# Designing a minibinder for a nuclear transport factor 2 family protein

The target is a nuclear transport factor 2 family protein from Eubacteriales. Its binding site is mostly helical and mixes hydrophobic side chains with polar and charged ones. All structures and outcomes here are computed predictions, not laboratory measurements.

Target sequence: MEKKIEEIIREFFQAYERGDLVGMYACLTTDFQRRVPLNYFRINDRYKQEIGLLKSVGTISISSDYKTACADVEVTVNNKDTIMGLALEKDFGEWRILPESVFN

Starting binder, 90 residues: NYSKRARRAIVRVMKVTLDQLKILYSDIKFKDKKEKKKAKKLLKDFKKEYKKLKKSADKDDDEKFQQKLIVAKIIASELFFFLMQILAEN

Modelled complex:
Amino acid sequence: MEKKIEEIIREFFQAYERGDLVGMYACLTTDFQRRVPLNYFRINDRYKQEIGLLKSVGTISISSDYKTACADVEVTVNNKDTIMGLALEKDFGEWRILPESVFN
Amino acid sequence: NYSKRARRAIVRVMKVTLDQLKILYSDIKFKDKKEKKKAKKLLKDFKKEYKKLKKSADKDDDEKFQQKLIVAKIIASELFFFLMQILAEN
């Protein structure tokens, strides 16, 4: 279960590194995908903000009902390492990242 | 570069995009018949490319999947912005 959460996080940041907006969007929650169309996501400056390059995935905490999770990730922004907290939820058997935990 | 899970997730994203564009097309009151015909053609073309993308996701050929994805993205984007422009004019 933690392995699948780590895999989704790594897929998201790998897509970010190569500028793959469709790949990033596909890792986000289905509720977000219904509210924000893909083509809006691809052009809106809000989703083009600098997130950072993934350095490591730290502690993963999974809720008692196994439907939500938090992950501490270390990212590098302009040669400075910071910790960001990601929020995830399980949508139809697959883990997805809540965009509010990534984008301001 | 895409895993099988990633290809399936992208296909589902493109299906959602197609369904949203169908609804948007059906809700627009077109003032110009030429604009309606162009939007209908773009929607038909996107549906065709979505089907090709979906079929390529089942095959273990990531390079062909990425080629189909580029085409599908271009048509979806062209249709989306064309419809949004028509909405702004209304």

The binder meets the target through its N-terminal loop, helix 1 and helix 3. Each variant is made from, and compared with, the best design so far, called the template. Changes carry forward only when a variant becomes the template.

## The helical face and N-terminal loop

Does binding survive V13M intact?

Prediction: No, it weakens sharply. In helix 1, the binder's V13 rests against target Y25, A26 and L38. With methionine, the binder cannot be placed reliably, which suggests that this hydrophobic patch has little room for a longer side chain.

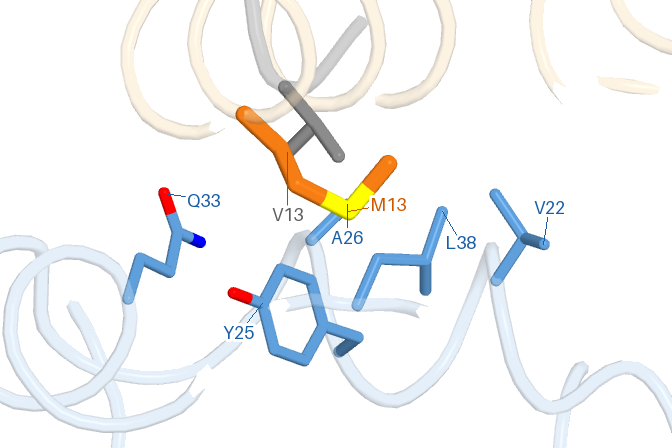
V13M beside target V22, Y25, A26, Q33 and L38, with the old side chain gray, the new one orange and target residues blue. These views use one predicted model apiece and draw its polar contacts as dashes; some don't hold up in repeat predictions, and the text doesn't count them.

Would the K73R variant be a stronger or a weaker candidate for binding?

Prediction: Weaker, it seems. In helix 3, the binder's K73 lies against target V22 and the like-charged R42. Arginine remains near R42 but loses V22. Binder R5 also loses its salt bridge to target E7, and binder V13 its contact with target L38. The variant appears to give up packing without relieving repulsion.

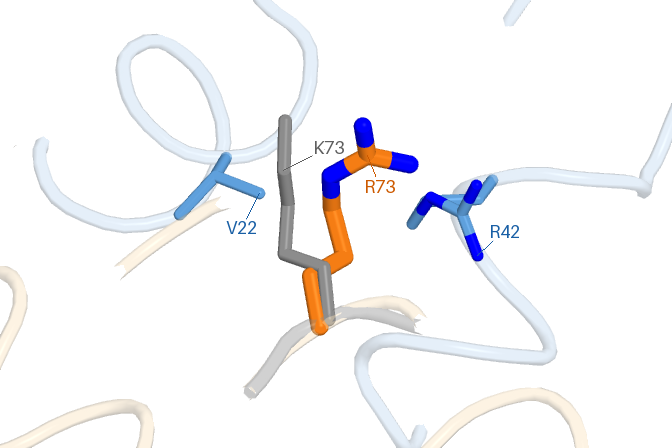
K73R with target V22 and R42.

Before I put A76H on the order sheet, does it hurt binding?

Prediction: Yes, binding suffers badly. The binder's A76, in helix 3, only grazes target N39, and the histidine variant yields no dependable complex. A rigid ring may be too bulky here.

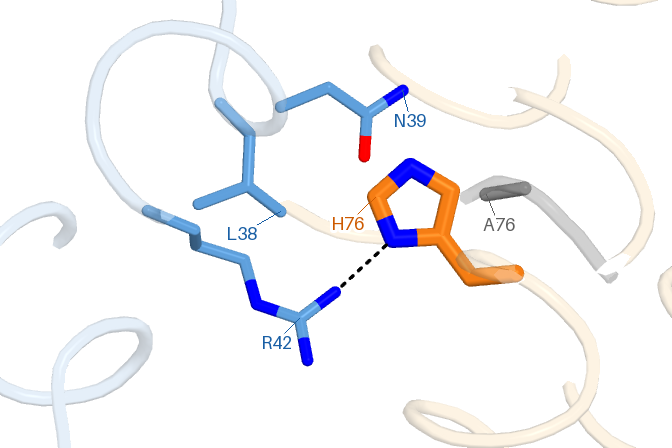
A76H near target L38, N39 and R42.

Do Y2R, S3G, S77V and F80E together make this binder stickier?

Prediction: No, far less sticky. In the template's loop, Y2 and S3 hydrogen-bond to target D20 and E11, respectively. In its helix 3, F80 leans on target N39, while S77 brushes target N39 and R42. The variant has no trustworthy binding geometry, and no single change can be blamed.

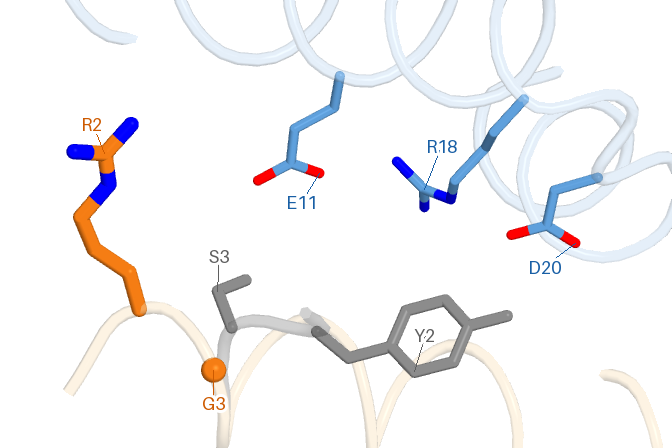
Y2R and S3G overlaid on the template's pose, with target E11, R18 and D20.

## Helix 1 and its surroundings

A9R: keep or toss, binding-wise?

Prediction: Keep; binding improves greatly. The binder's A9 hardly reaches target A26. Arginine packs against target I8, A26 and R96 and forms salt bridges with E11 and E94. Pairing with both carboxylates probably outweighs the nearby positive charge of R96. This variant becomes the template.

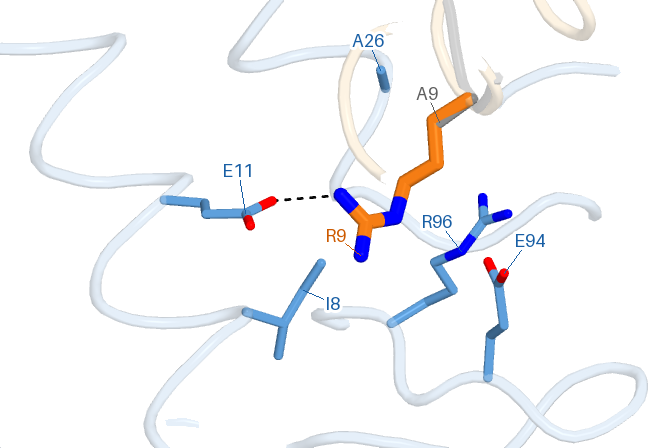
A9R among target I8, E11, A26, E94 and R96.

Does binding survive A6K, R9N, R12M and A76Y intact?

Prediction: No, it weakens sharply. The changes remove binder R9, which bridges to target E11 and E94, and binder R12, which also pairs with E94. They also put large side chains where binder A6 and A76 skim target E11 and N39. No reliable complex emerges. Lost charge pairing and crowding are both plausible, but cannot be separated.

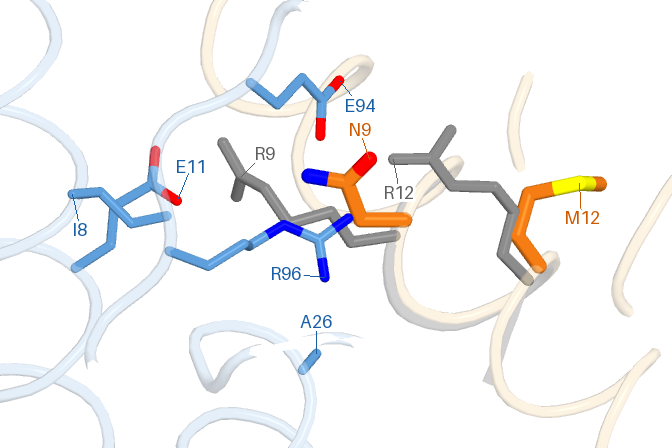
R9N and R12M overlaid on the template's pose, with target I8, E11, A26, E94 and R96.

Would I10L make a stronger or a weaker candidate?

Prediction: Much weaker, it seems. The binder's I10 sits against target V22, and leucine keeps that contact while adding A26. However, binder Y2 stops packing against target D20, and binder S3 loses its hydrogen bond to target E11. Moving the side chain's branch point may shift the binder enough to loosen its loop.

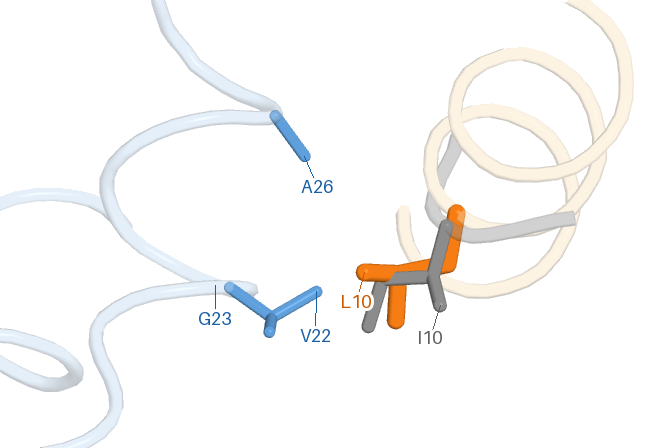
I10L beside target V22, G23 and A26.

## Around target D20, V22 and A26

Before I order K73Q, does it hurt binding?

Prediction: No, it is essentially neutral. Glutamine keeps the binder's contact with target V22 and sheds both the packing and the repulsion at target R42. Taken with K73R, this suggests that touching V22 matters more than carrying a charge. The template retains K73.

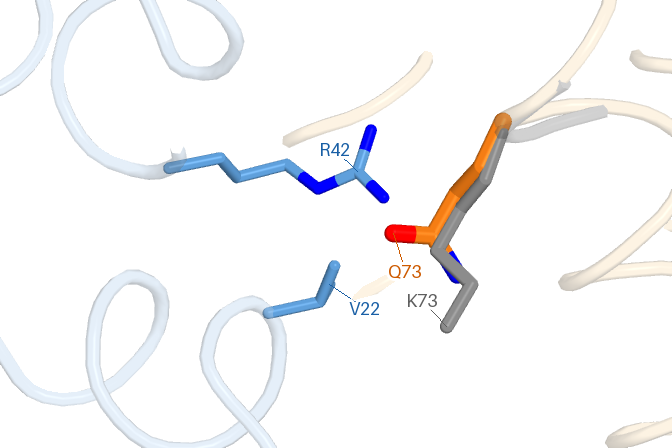
K73Q with target V22 and R42.

Does V13L make this binder stickier?

Prediction: No, far less sticky. The template's V13 nestles against target Y25 and A26, whereas the leucine variant finds no convincing placement. Like methionine, leucine is hydrophobic but longer than valine, so a tight fit is again the likely reason.

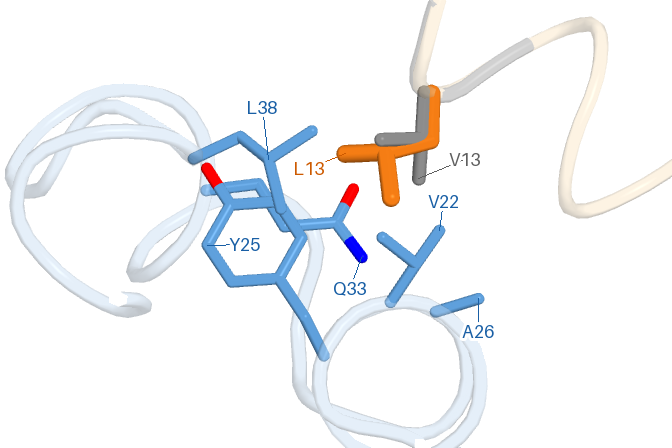
V13L overlaid on the template's pose, with target V22, Y25, A26, Q33 and L38.

Y2F: keep or toss?

Prediction: Toss; binding worsens greatly. The binder's Y2 both lies against target D20 and hydrogen-bonds to it. Phenylalanine lacks only the hydroxyl, yet the binder's position becomes uncertain. That hydrogen bond may be what anchors the loop.

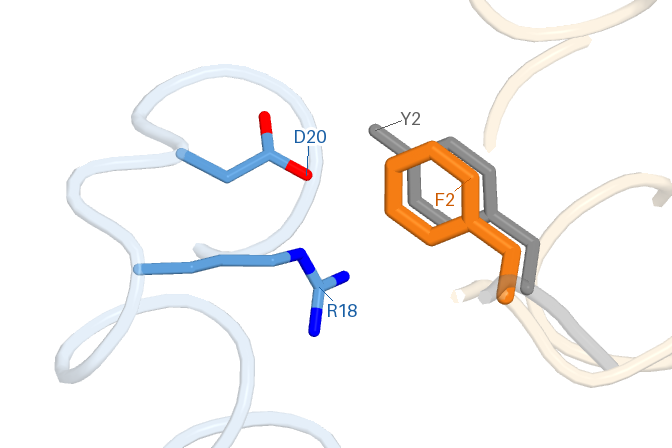
Y2F near target R18 and D20.

Does binding survive I10F intact?

Prediction: No, it weakens severely. Where the binder's isoleucine meets target V22, a broad aromatic ring gives no credible bound arrangement. As with leucine, hydrophobicity appears to be no substitute for shape.

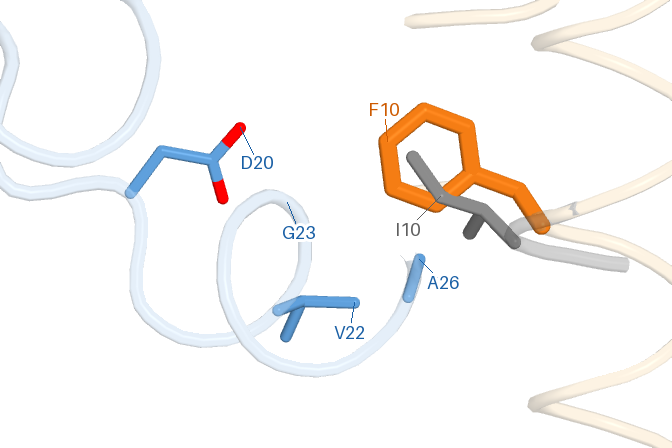
I10F beside target D20, V22, G23 and A26.

Would A6M make a stronger or a weaker candidate?

Prediction: Stronger, it seems. The binder's A6, in helix 1, makes only glancing contact with target E11. Methionine packs against both E11 and C27, its flexible chain probably filling space that alanine leaves empty. This variant becomes the template.

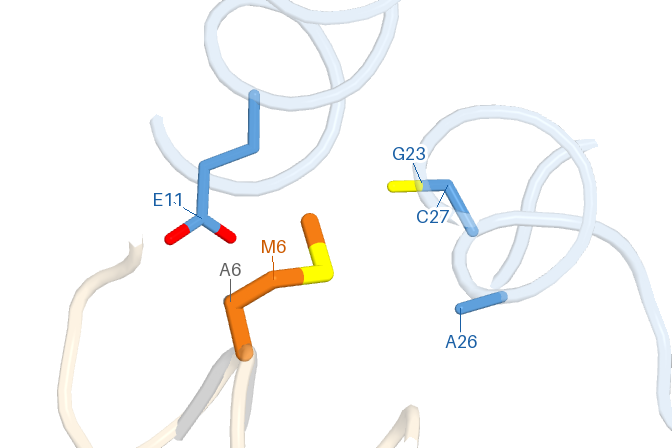
A6M among target E11, G23, A26 and C27.

## Both helices, from target V22 to I43

Before Q20N goes on the order sheet, does it hurt binding?

Prediction: Yes, binding suffers. The binder's Q20, in helix 1, lightly touches target Q33, R34 and P37, while the shorter asparagine makes no lasting contact. Lost reach may contribute, though such faint contacts explain little.

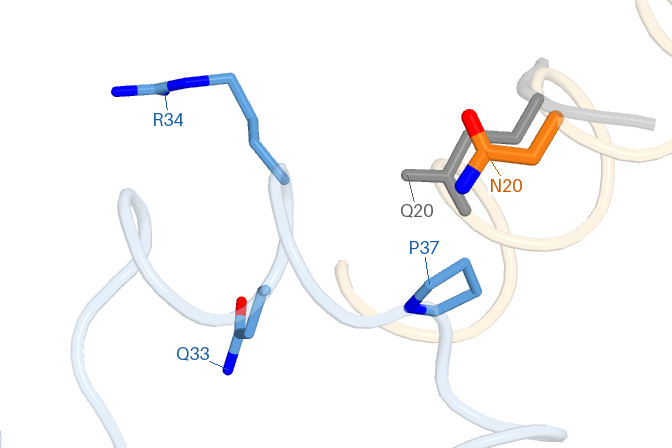
Q20N near target Q33, R34 and P37.

Does A76N make this binder stickier?

Prediction: Yes, stickier. Asparagine turns a marginal contact with target N39 into a hydrogen bond. Binder S77 also gains a hydrogen bond to target R42, and binder Q20 settles against target P37, while binder K73 and F81 lose their packing with target R42 and I43. A small amide seems to fit where histidine's ring does not. This variant becomes the template.

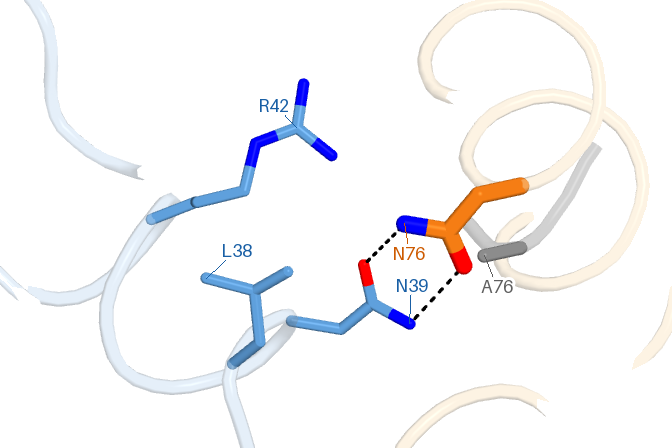
A76N with target L38, N39 and R42.

I10Q: keep or toss, binding-wise?

Prediction: Toss; binding worsens greatly. Glutamine keeps the contact with target V22, adds G23 and hydrogen-bonds to D20. Meanwhile, binder Y2 shifts its packing from target D20 to R18, binder R9 loses target I8, and binder F81 regains target I43. As with I10L, replacing isoleucine may unsettle the loop despite the added contacts.

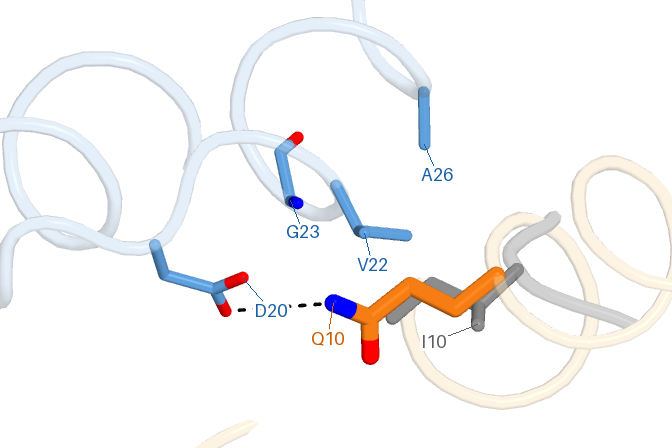
I10Q beside target D20, V22, G23 and A26.

Does binding survive Q20N, I74A, S77E and F81D intact?

Prediction: Yes, and it improves. The binder's F81 scarcely meets target I43, whereas D81 forms a salt bridge with target R42. Binder E77 packs against R42 in place of serine's hydrogen bond. Binder N20 loosens the contact with target P37, position 74 has no steady contact either way, and binder R9 loses target I8.

Negative charge around R42 is a plausible source of the gain, but no change is isolated, and Q20N alone is unfavorable in an earlier template. All four enter the template.

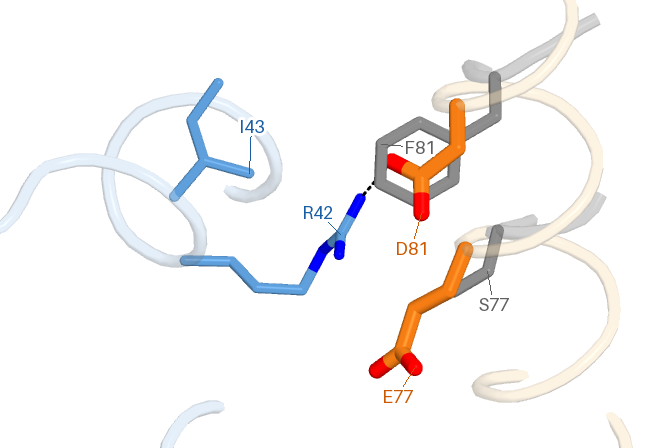
S77E and F81D with target R42 and I43.

Would F80Y make a stronger or a weaker candidate?

Prediction: Neither; it seems equivalent. The binder's F80 now lies across target N39, Y40 and I43, while tyrosine keeps only N39. The contacts do not explain why this loss is tolerated. The template retains F80.

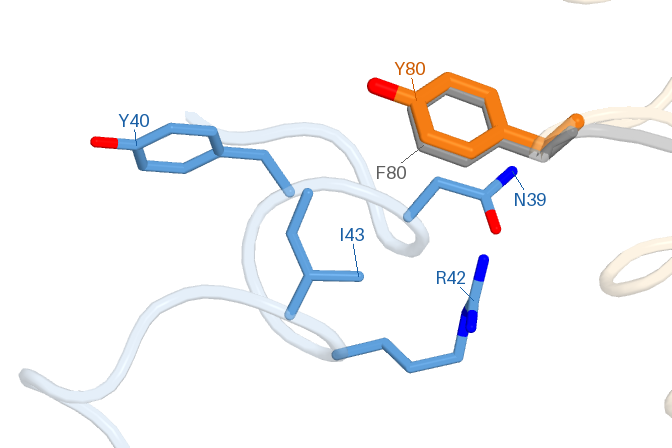
F80Y near target N39, Y40, R42 and I43.

## The whole interface

The best design carries A6M, A9R, Q20N, I74A, A76N, S77E and F81D. It is predicted to bind far better than the starting binder, and its interface is modelled with confidence.

Final sequence: NYSKRMRRRIVRVMKVTLDNLKILYSDIKFKDKKEKKKAKKLLKDFKKEYKKLKKSADKDDDEKFQQKLIVAKAINEELFDFLMQILAEN

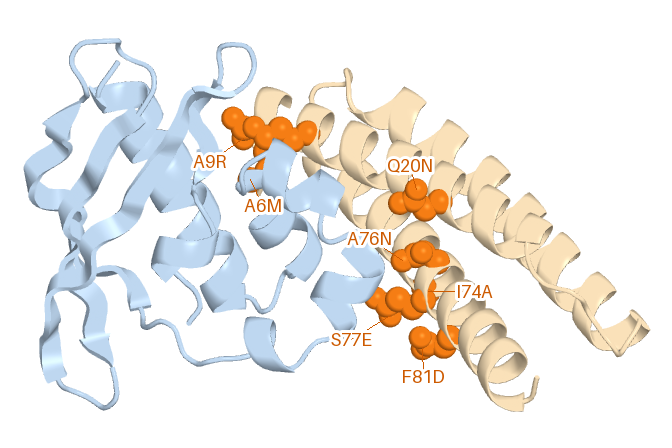
The final complex, with the target pale blue, the binder pale orange and side chains that differ from the start as orange spheres.

What does this target want from a binder?

In helix 1, the predictions favor arginine at position 9 to bridge target E11 and E94, and methionine at 6 to reach target E11 and C27. They favor the beta-branched I10 and V13 against target V22, Y25, A26 and L38. In the loop, they favor tyrosine at 2, with its hydroxyl available to target D20.

In helix 3, they favor asparagine at 76 to hydrogen-bond with target N39. Acidic residues at 77 and 81 appear to suit target R42, although that evidence comes from a combined variant. Lysine or glutamine serves at 73, touching target V22, and phenylalanine or tyrosine serves at 80.

The predictions argue against lengthening the side chain at binder position 13, replacing I10, removing the hydroxyl of Y2, or placing arginine at 73 or a bulky ring at 76.